Interviewer: The target is the flagellar protein FliT from Chitinibacteraceae: MARPDITHTLRALDVLAAQMLADAHEQRWDDLLERQPIWIALHQALHDIDWTQYSPQEQDQLTQLMDNLQNAIAELTALAEAWKPELQAMMNVLQNSSKLDRAYRV

The starting minibinder is: SAKSKIDLSDMIELLAKSDKKLFSKVYARIAFKGFMKLLPEYEEAEEKGDEEKAEELLEELEELLKELEKVLEEAD

Here is the predicted structure of the unmutated complex.
């Protein structure tokens, strides 16, 4: 065994990202956060890889898996940030209230 | 993506930076859930005149709001 099988690691990350997307779509953010140690461990397995051991065809496959991961992360990030416009609207209402107006002006 | 100008090692490093930002935002989303849960409890305590509970809840709401405002102010 001269080459690590990073294809298995990247596919495991793609599966985990799909599970995290399902969690996010169902608003199970605590379950999603609990997957972080597994995500970090899988990502660390990609560290110190000698990419010159892989053929151009293998590198193309790995690039596609990486693109899939980037797309999943972008979607997860958008879902995780969907609260921001809602909070901003609530803050505008709260700042117009006499009880809270002065507390939030600074 | 511009893969013809980015090697696989650069993609791995970009991925690592992206996932650290992701979990920070997931934490902020959880804080927002807590804020939305506590807000009606605070309003009920105020309505009932339970000053001790209202003050306790307001302090928690203010701490959560500080955390959420940090996330709102961060550029990517």
């Amino acid at each position: 065994m001269a080459r690590p099988d990073i294809t298995h690691t990247l596919r495991a990350l793609d599966v985990l990202a799909a599970q995290m997307l399902a969690d996010a779509h169902e608003q199970r953010w605590d379950d999603l956060l609990e997957r972080q140690p597994i995500w970090i461990a899988l990502h660390q397995a990609l560290h110190d890889i000698d990419w010159t051991q892989y053929s151009p065809q293998e590198q193309d496959q790995l690039t596609q898996l990486m693109d899939n991961l980037q797309n999943a992360i972008a979607e997860l990030t958008a879902l995780a940030e969907a609260w921001k416009p809602e909070l901003q609207a609530m803050m505008n209402v709260l700042q117009n209230s006499s009880k809270l107006d002065r507390a939030y002006r600074v | 993506s511009a893969k013809s100008k980015i090697d696989l090692s650069d993609m791995i490093e970009l991925l690592a930076k992206s996932d650290k930002k992701l979990f920070s935002k997931v934490y902020a989303r959880i804080a927002f859930k807590g804020f939305m849960k506590l807000l009606p409890e605070y309003e009920e305590a105020e309505e009932k005149g339970d000053e001790e509970k209202a003050e306790e809840l307001l302090e928690e709401l203010e701490e959560l709001l500080k955390e959420l405002e940090k996330v709102l102010e961060e550029a990517d």

Designer: All structures and binding effects here are computed, not measured.

Interviewer: What does M11Q do in the binder's first helix?

Designer: Predicted binding is essentially unchanged, so the starting design remains the parent. Gln11 keeps methionine's contact with target Met66 and adds hydrogen bonds to target Asp67 and Gln70. These may only repay the cost of taking an amide out of water.

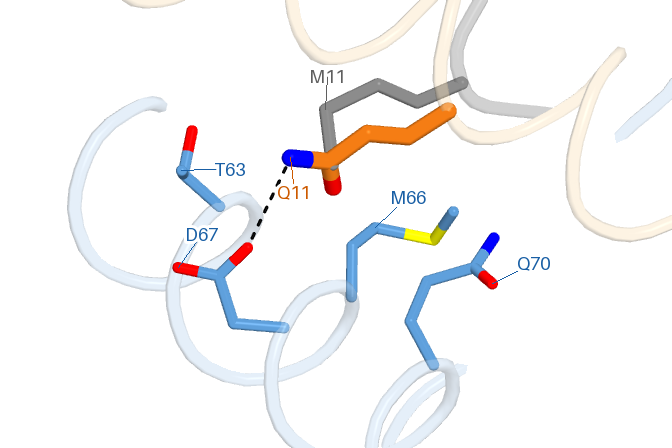
M11Q beside target Met66, Asp67 and Gln70, with the old side chain gray, the new one orange and target residues blue. Dashes in these pictures mark polar contacts in a single prediction; the text counts only contacts that most of the models share.

Interviewer: And F32M, further along that helix?

Designer: It is predicted to bind worse. Binder Phe32 lies against target Trp83, Glu86 and Leu87, while methionine trades Glu86 for Met90. A flexible chain probably fits beside the tryptophan less well than a flat ring.

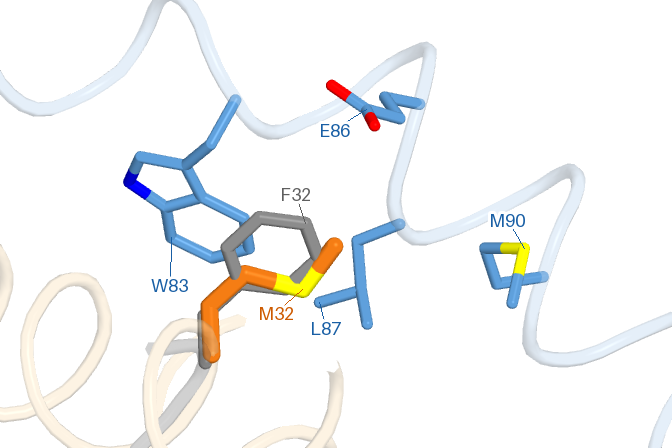
F32M with target Trp83, Glu86, Leu87 and Met90.

Interviewer: How does L8V+F23T fare?

Designer: The calculation disfavors it and yields no reliable bound structure. In the parent, Leu8 meets target Trp51, Gln59, Leu62 and Thr63, and Phe23 sits among target Met20, Leu32, Gln36 and Trp39. Both replacements are smaller and beta-branched, so either could cost packing or helix stability.

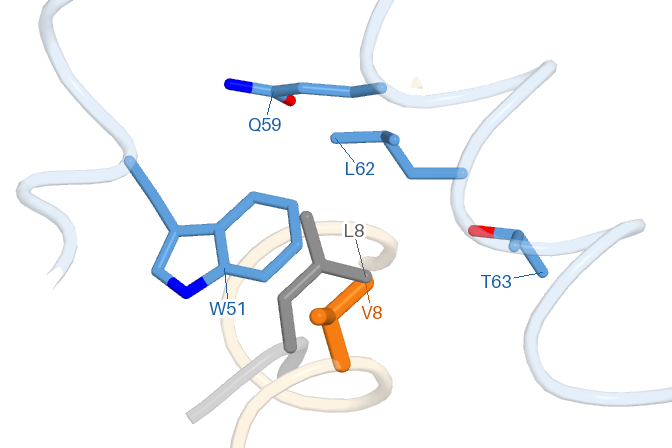
L8V with target Trp51, Gln59, Leu62 and Thr63.

Interviewer: What about L15M+L72E, one mutation in each helix?

Designer: It is about level with the parent by the score. Met15 retains target His43, Leu69 and Ile73 but loses Met66. Glu72 gives up target Trp83 and Leu87 and forms a salt bridge with Lys84, which may offset the lost packing.

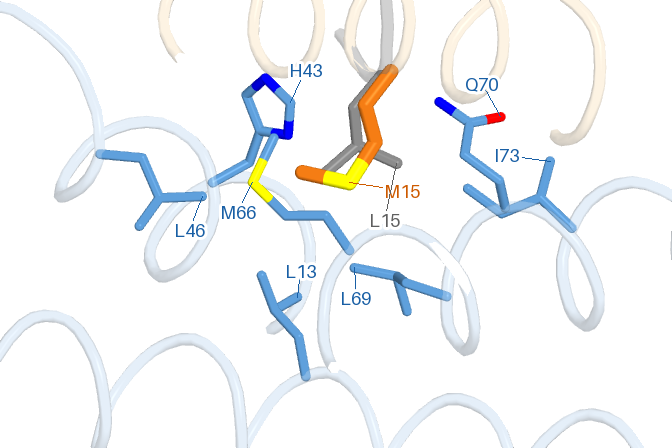
L15M among target His43, Met66, Leu69 and Ile73.

Interviewer: What happens with L22V+L68V?

Designer: Predicted binding is sharply reduced. The parent's Leu22 touches target Leu76, and its Leu68, in the second helix, touches target Trp83 and Leu87. Valines may be too short to reach, but the candidate cannot be placed on the target with confidence.

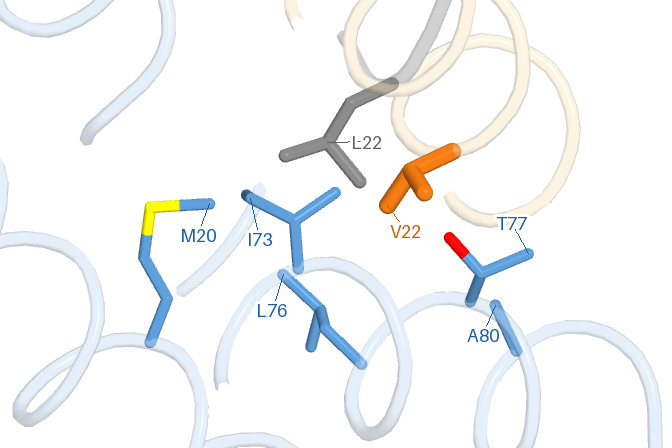
L22V near target Ile73, Leu76 and Thr77.

Interviewer: And L22P+L68Y at the same positions?

Designer: This candidate is far inferior by the score, again without a dependable model of the complex. Proline lacks the backbone NH that a helix uses, and tyrosine might crowd target Trp83 and Leu87. Their effects cannot be separated.

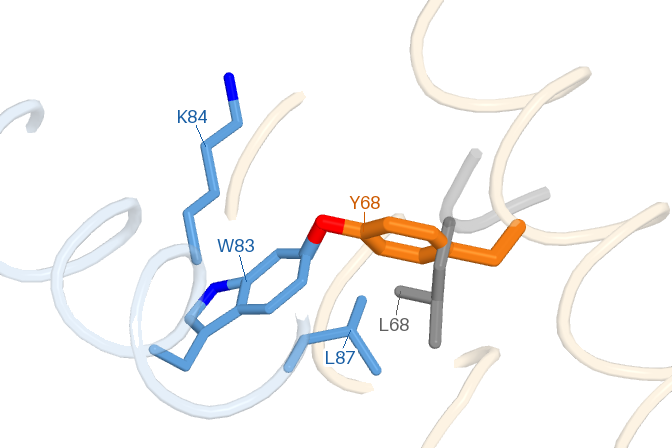
L68Y beside target Trp83, Lys84 and Leu87.

Interviewer: How does F32N+L72W compare?

Designer: It is predicted to bind much worse, and its contacts are uncertain. Both original residues rest on target Trp83 and Leu87. Asparagine removes a hydrophobic ring while tryptophan adds bulk, and either could spoil that patch.

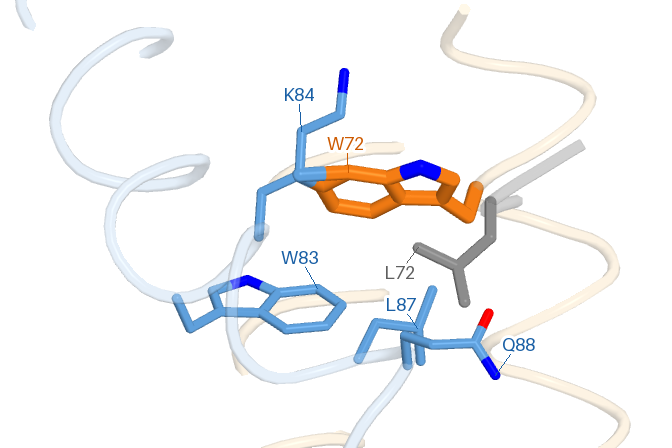
L72W with target Trp83, Lys84, Leu87 and Gln88.

Interviewer: What about F32Y alone?

Designer: The calculation has no real preference. Tyrosine stays on target Trp83 and Leu87, and packing against Glu86 gives way to a hydrogen bond. Taken with the methionine result, this suggests that the ring is what matters.

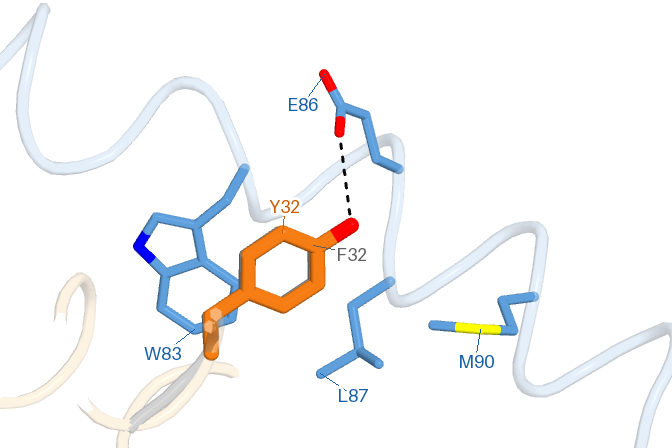
F32Y with target Trp83, Glu86, Leu87 and Met90.

Interviewer: What does A16Y do in the first helix?

Designer: Predicted binding stays about the same. Alanine and tyrosine both touch target His43, so there seems to be room for a ring but no further partner for it.

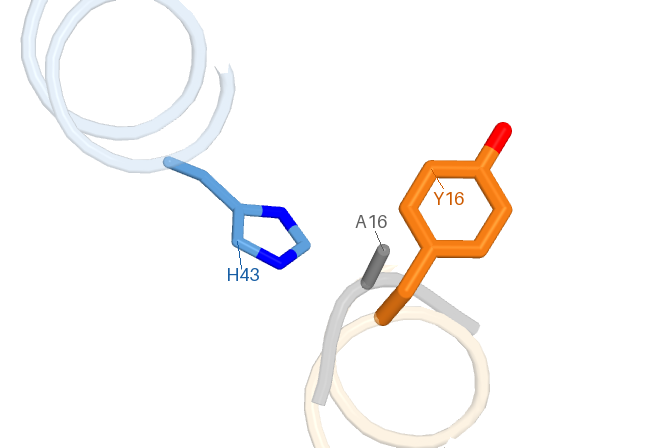
A16Y beside target His43.

Interviewer: And D19S+K25A, in the same helix?

Designer: It is predicted to bind better and becomes the parent. Ser19 preserves aspartate's hydrogen bond and packing with target Trp39. Ala25 still touches target Glu81, losing lysine's salt bridge to it and the contact with target Thr77, but also removing a positive charge near target Lys84. Less repulsion may help, though neither mutation is isolated. Binder Ile12 also gains contacts with target His43 and His47.

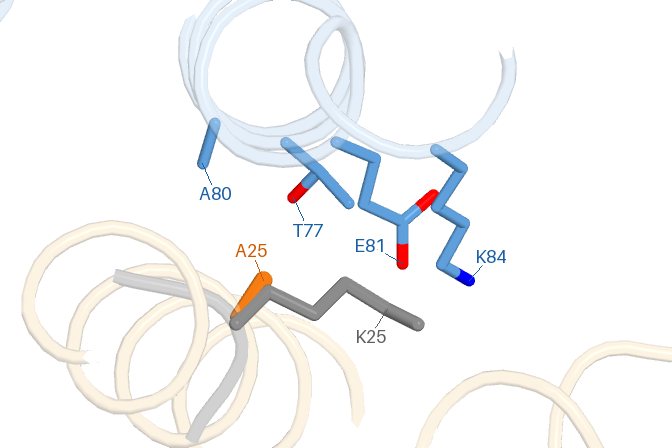
K25A near target Thr77, Glu81 and Lys84.

Interviewer: On that parent, how does L8M+L15I do?

Designer: It roughly ties by the score and is not kept. Met8 holds target Trp51, Gln59 and Leu62, exchanging Thr63 for Met66. Ile15 meets target His43, Met66 and Leu69 as leucine does. This stretch appears to accept similar hydrophobic shapes.

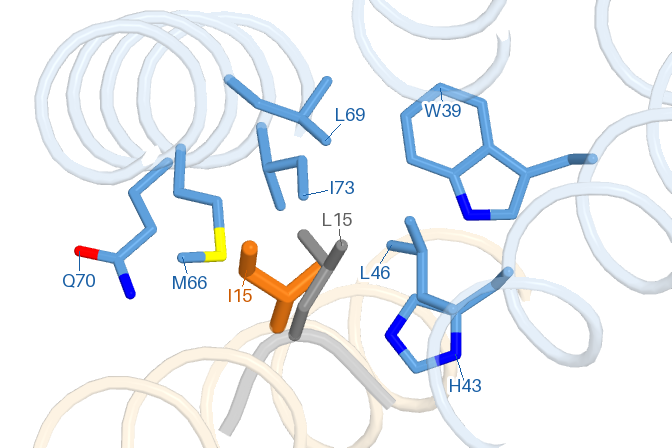
L15I among target His43, Met66 and Leu69.

Interviewer: What comes of K33Q+A75S?

Designer: The calculation favors it, and both mutations carry forward. In the first helix, Gln33 replaces a salt bridge to target Asp30 with a hydrogen bond and packing on target Trp29. In the binder's terminal loop, Ser75 hydrogen-bonds to target Lys84, which alanine merely touches. Either neutral polar group could supply the gain.

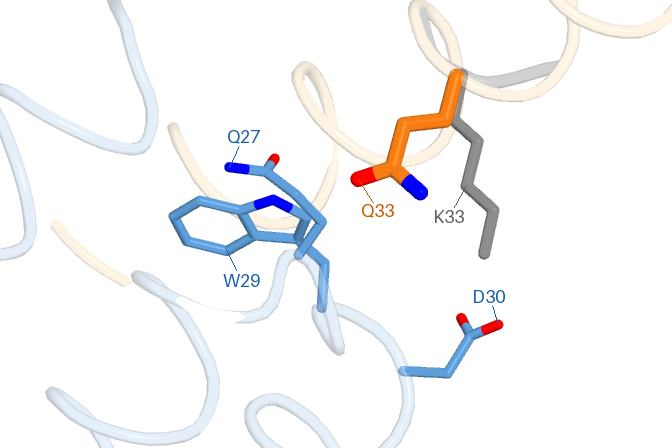
K33Q with target Gln27, Trp29 and Asp30.

Interviewer: How about L22I+V26F, midway along the first helix?

Designer: Predicted binding is greatly reduced. Leu22 spans target Ile73, Leu76 and Thr77 in this parent, whereas isoleucine reaches only Leu76. Phe26 keeps target Trp29 and Leu32 but swaps Leu33 for Ala80, and binder Ser18 loses its hydrogen bond to target Gln70. Altered branching or the larger ring may unseat the helix.

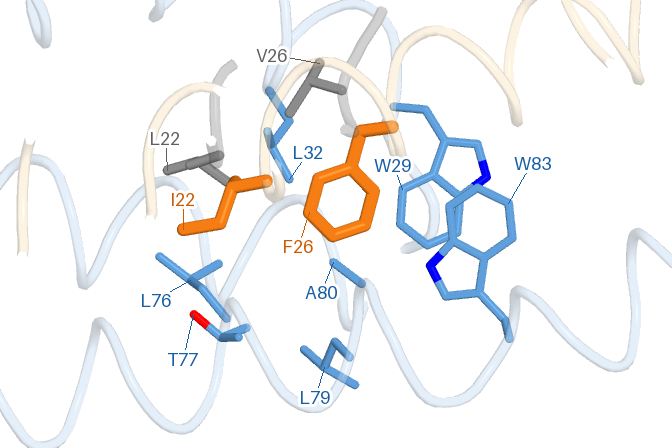
V26F and L22I with target Trp29, Leu32, Leu76, Thr77 and Ala80.

Interviewer: And nearby R29A?

Designer: It is superior by the score, making it the new parent. Alanine keeps target Trp29 and Ala80 while giving up arginine's contact with Trp83 and hydrogen bond to Gln27. Binder Gln33 now bonds to the backbone of target Gln27, and binder Phe23 reaches target Leu32. Removing a long, charged side chain plausibly lets its neighbors settle.

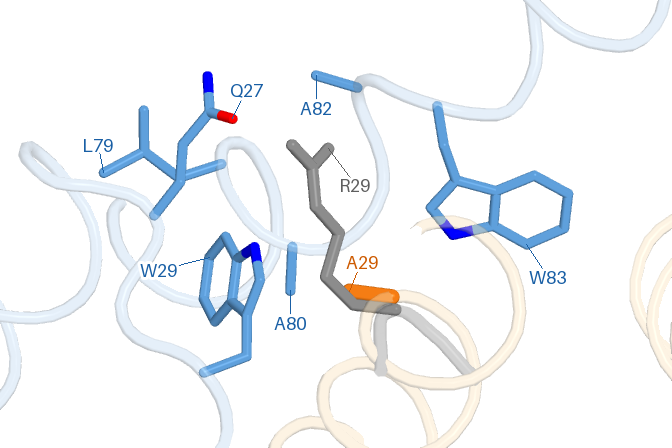
R29A among target Gln27, Trp29, Ala80 and Trp83.

Interviewer: What does Q33L+L65A give?

Designer: That candidate is predicted to bind worse. Leu33 still lies on target Trp29, but its side chain cannot hydrogen-bond to target Gln27. In the second helix, Ala65 loses leucine's contact with target Leu87 and only grazes Ala103 and Tyr104. Either loss could be responsible.

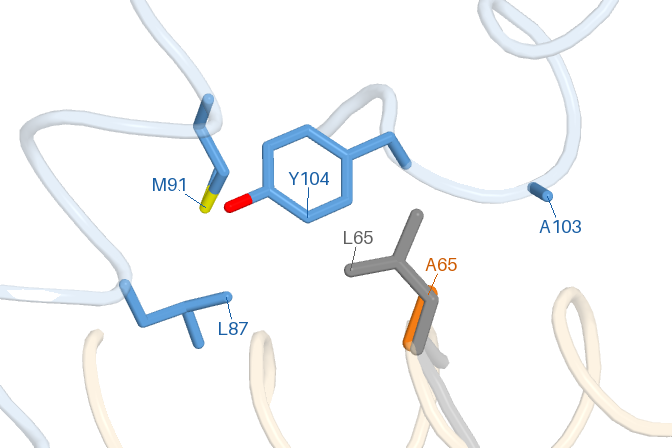
L65A near target Leu87, Ala103 and Tyr104.

Interviewer: What about V71A, near the end of the second helix?

Designer: Predicted binding is effectively unchanged, and valine stays. Alanine still reaches target Trp83, so valine's extra methyl groups seem to add little.

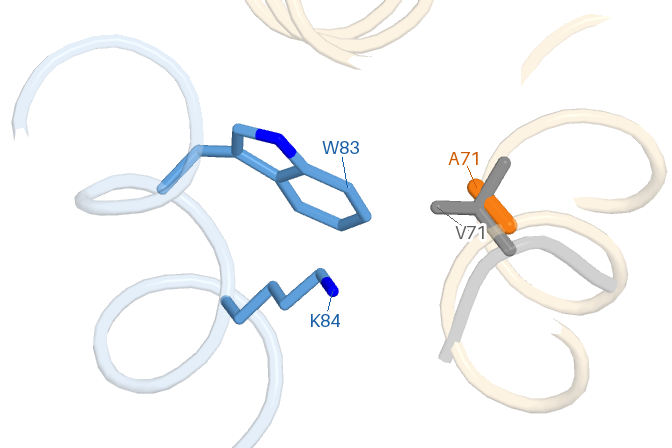
V71A beside target Trp83 and Lys84.

Interviewer: How does I12V+L15I fare?

Designer: It is neither favored nor disfavored by the calculation. Val12 loses target His47 but retains Leu46, Trp51, Met66 and the backbone hydrogen bond to His43. Ile15 lets go of target Ile73. The remaining hydrophobic packing apparently suffices.

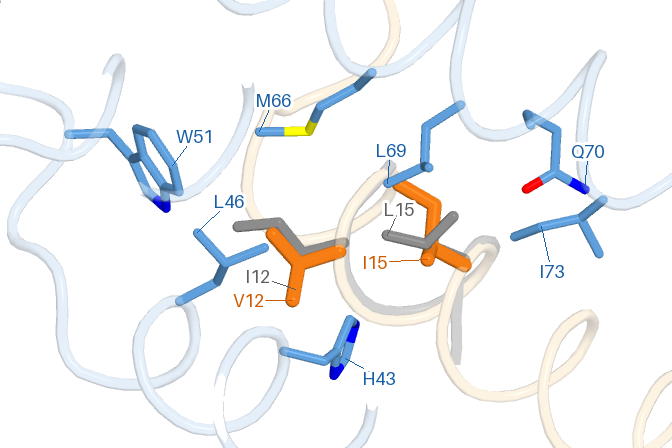
I12V and L15I with target His43, Leu46, Trp51, Met66 and Ile73.

Interviewer: And Y27R, in the first helix?

Designer: By the score, it is comparable to the parent. Tyrosine has no consistent partner on the target, while arginine leans on target Leu33, a contact that brings no evident benefit.

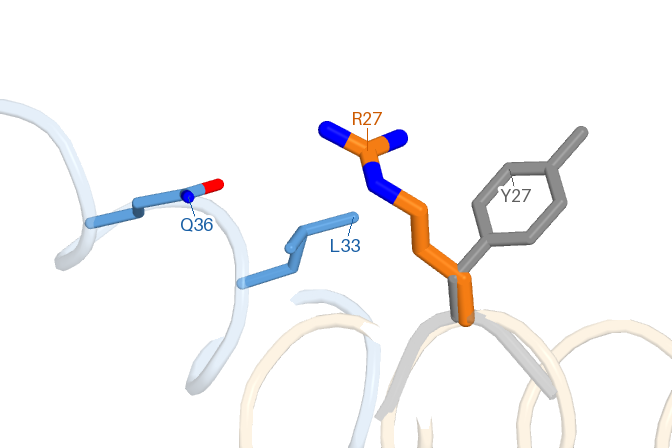
Y27R near target Leu33 and Gln36.

Interviewer: What happens with L15I+A28N?

Designer: It is predicted to bind about equally well, so the parent stands. Ile15 again loses target Ile73 while keeping His43, Met66 and Leu69. Asn28 touches target Trp83 as alanine does, without adding a hydrogen bond to the target.

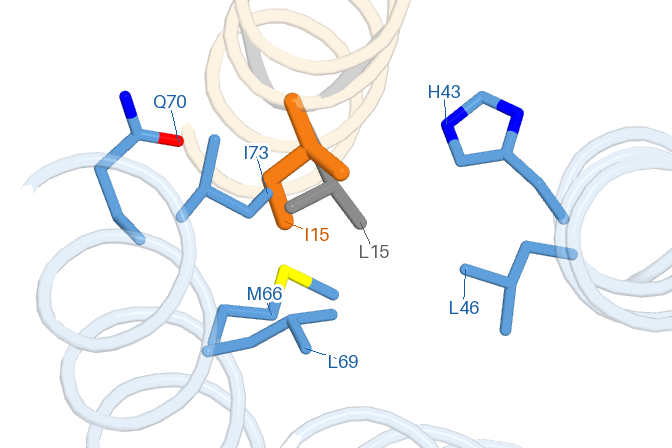
L15I with target His43, Met66, Leu69 and Ile73.

Interviewer: Which design is best overall?

Designer: The one carrying D19S+K25A+R29A+K33Q+A75S. It is predicted to bind far better than the start, with a confidently modelled interface. Its sequence is: SAKSKIDLSDMIELLAKSSKKLFSAVYAAIAFQGFMKLLPEYEEAEEKGDEEKAEELLEELEELLKELEKVLEESD

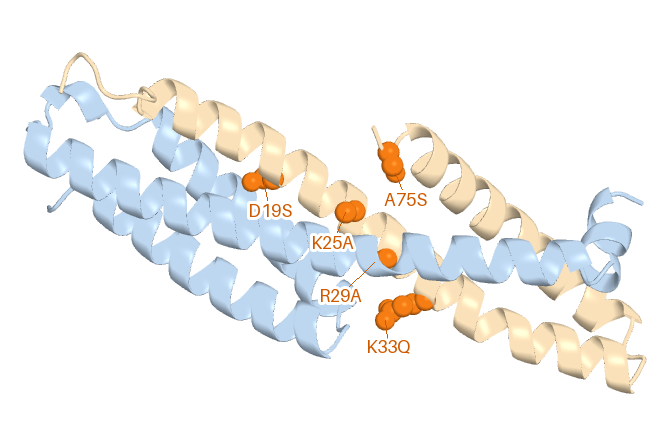
The whole final complex, with the target pale blue, the binder pale orange and side chains that differ from the start as orange spheres.

Interviewer: What does this target want from a binder?

Designer: The predictions favor a long hydrophobic face on the first helix. Binder Leu8, Ile12 and Leu15 cover the region around target His43, Trp51 and Met66, and accept some similar hydrophobic replacements. Binder Leu22, Phe23 and Val26 meet target Leu76, Trp39 and Trp29, respectively, and look less forgiving, though that evidence comes from paired mutations. Target Trp83 and Leu87 appear best served by an aromatic ring at binder position 32, supported by the second helix's Leu65 and Leu68.

Around that core, the calculation favors small or neutral residues in place of several charged ones. Binder Ala29 is the clearest case, while Ser19 with Ala25, and the hydrogen-bonding Gln33 with Ser75, are favored as pairs.

The predictions argue against removing the ring at binder position 32, and against the combinations that put proline or beta-branched residues at 22, enlarge 26, or shrink 23, 65 or 68. An added hydrogen bond alone, as from binder Gln11 or Tyr32, need not improve predicted binding.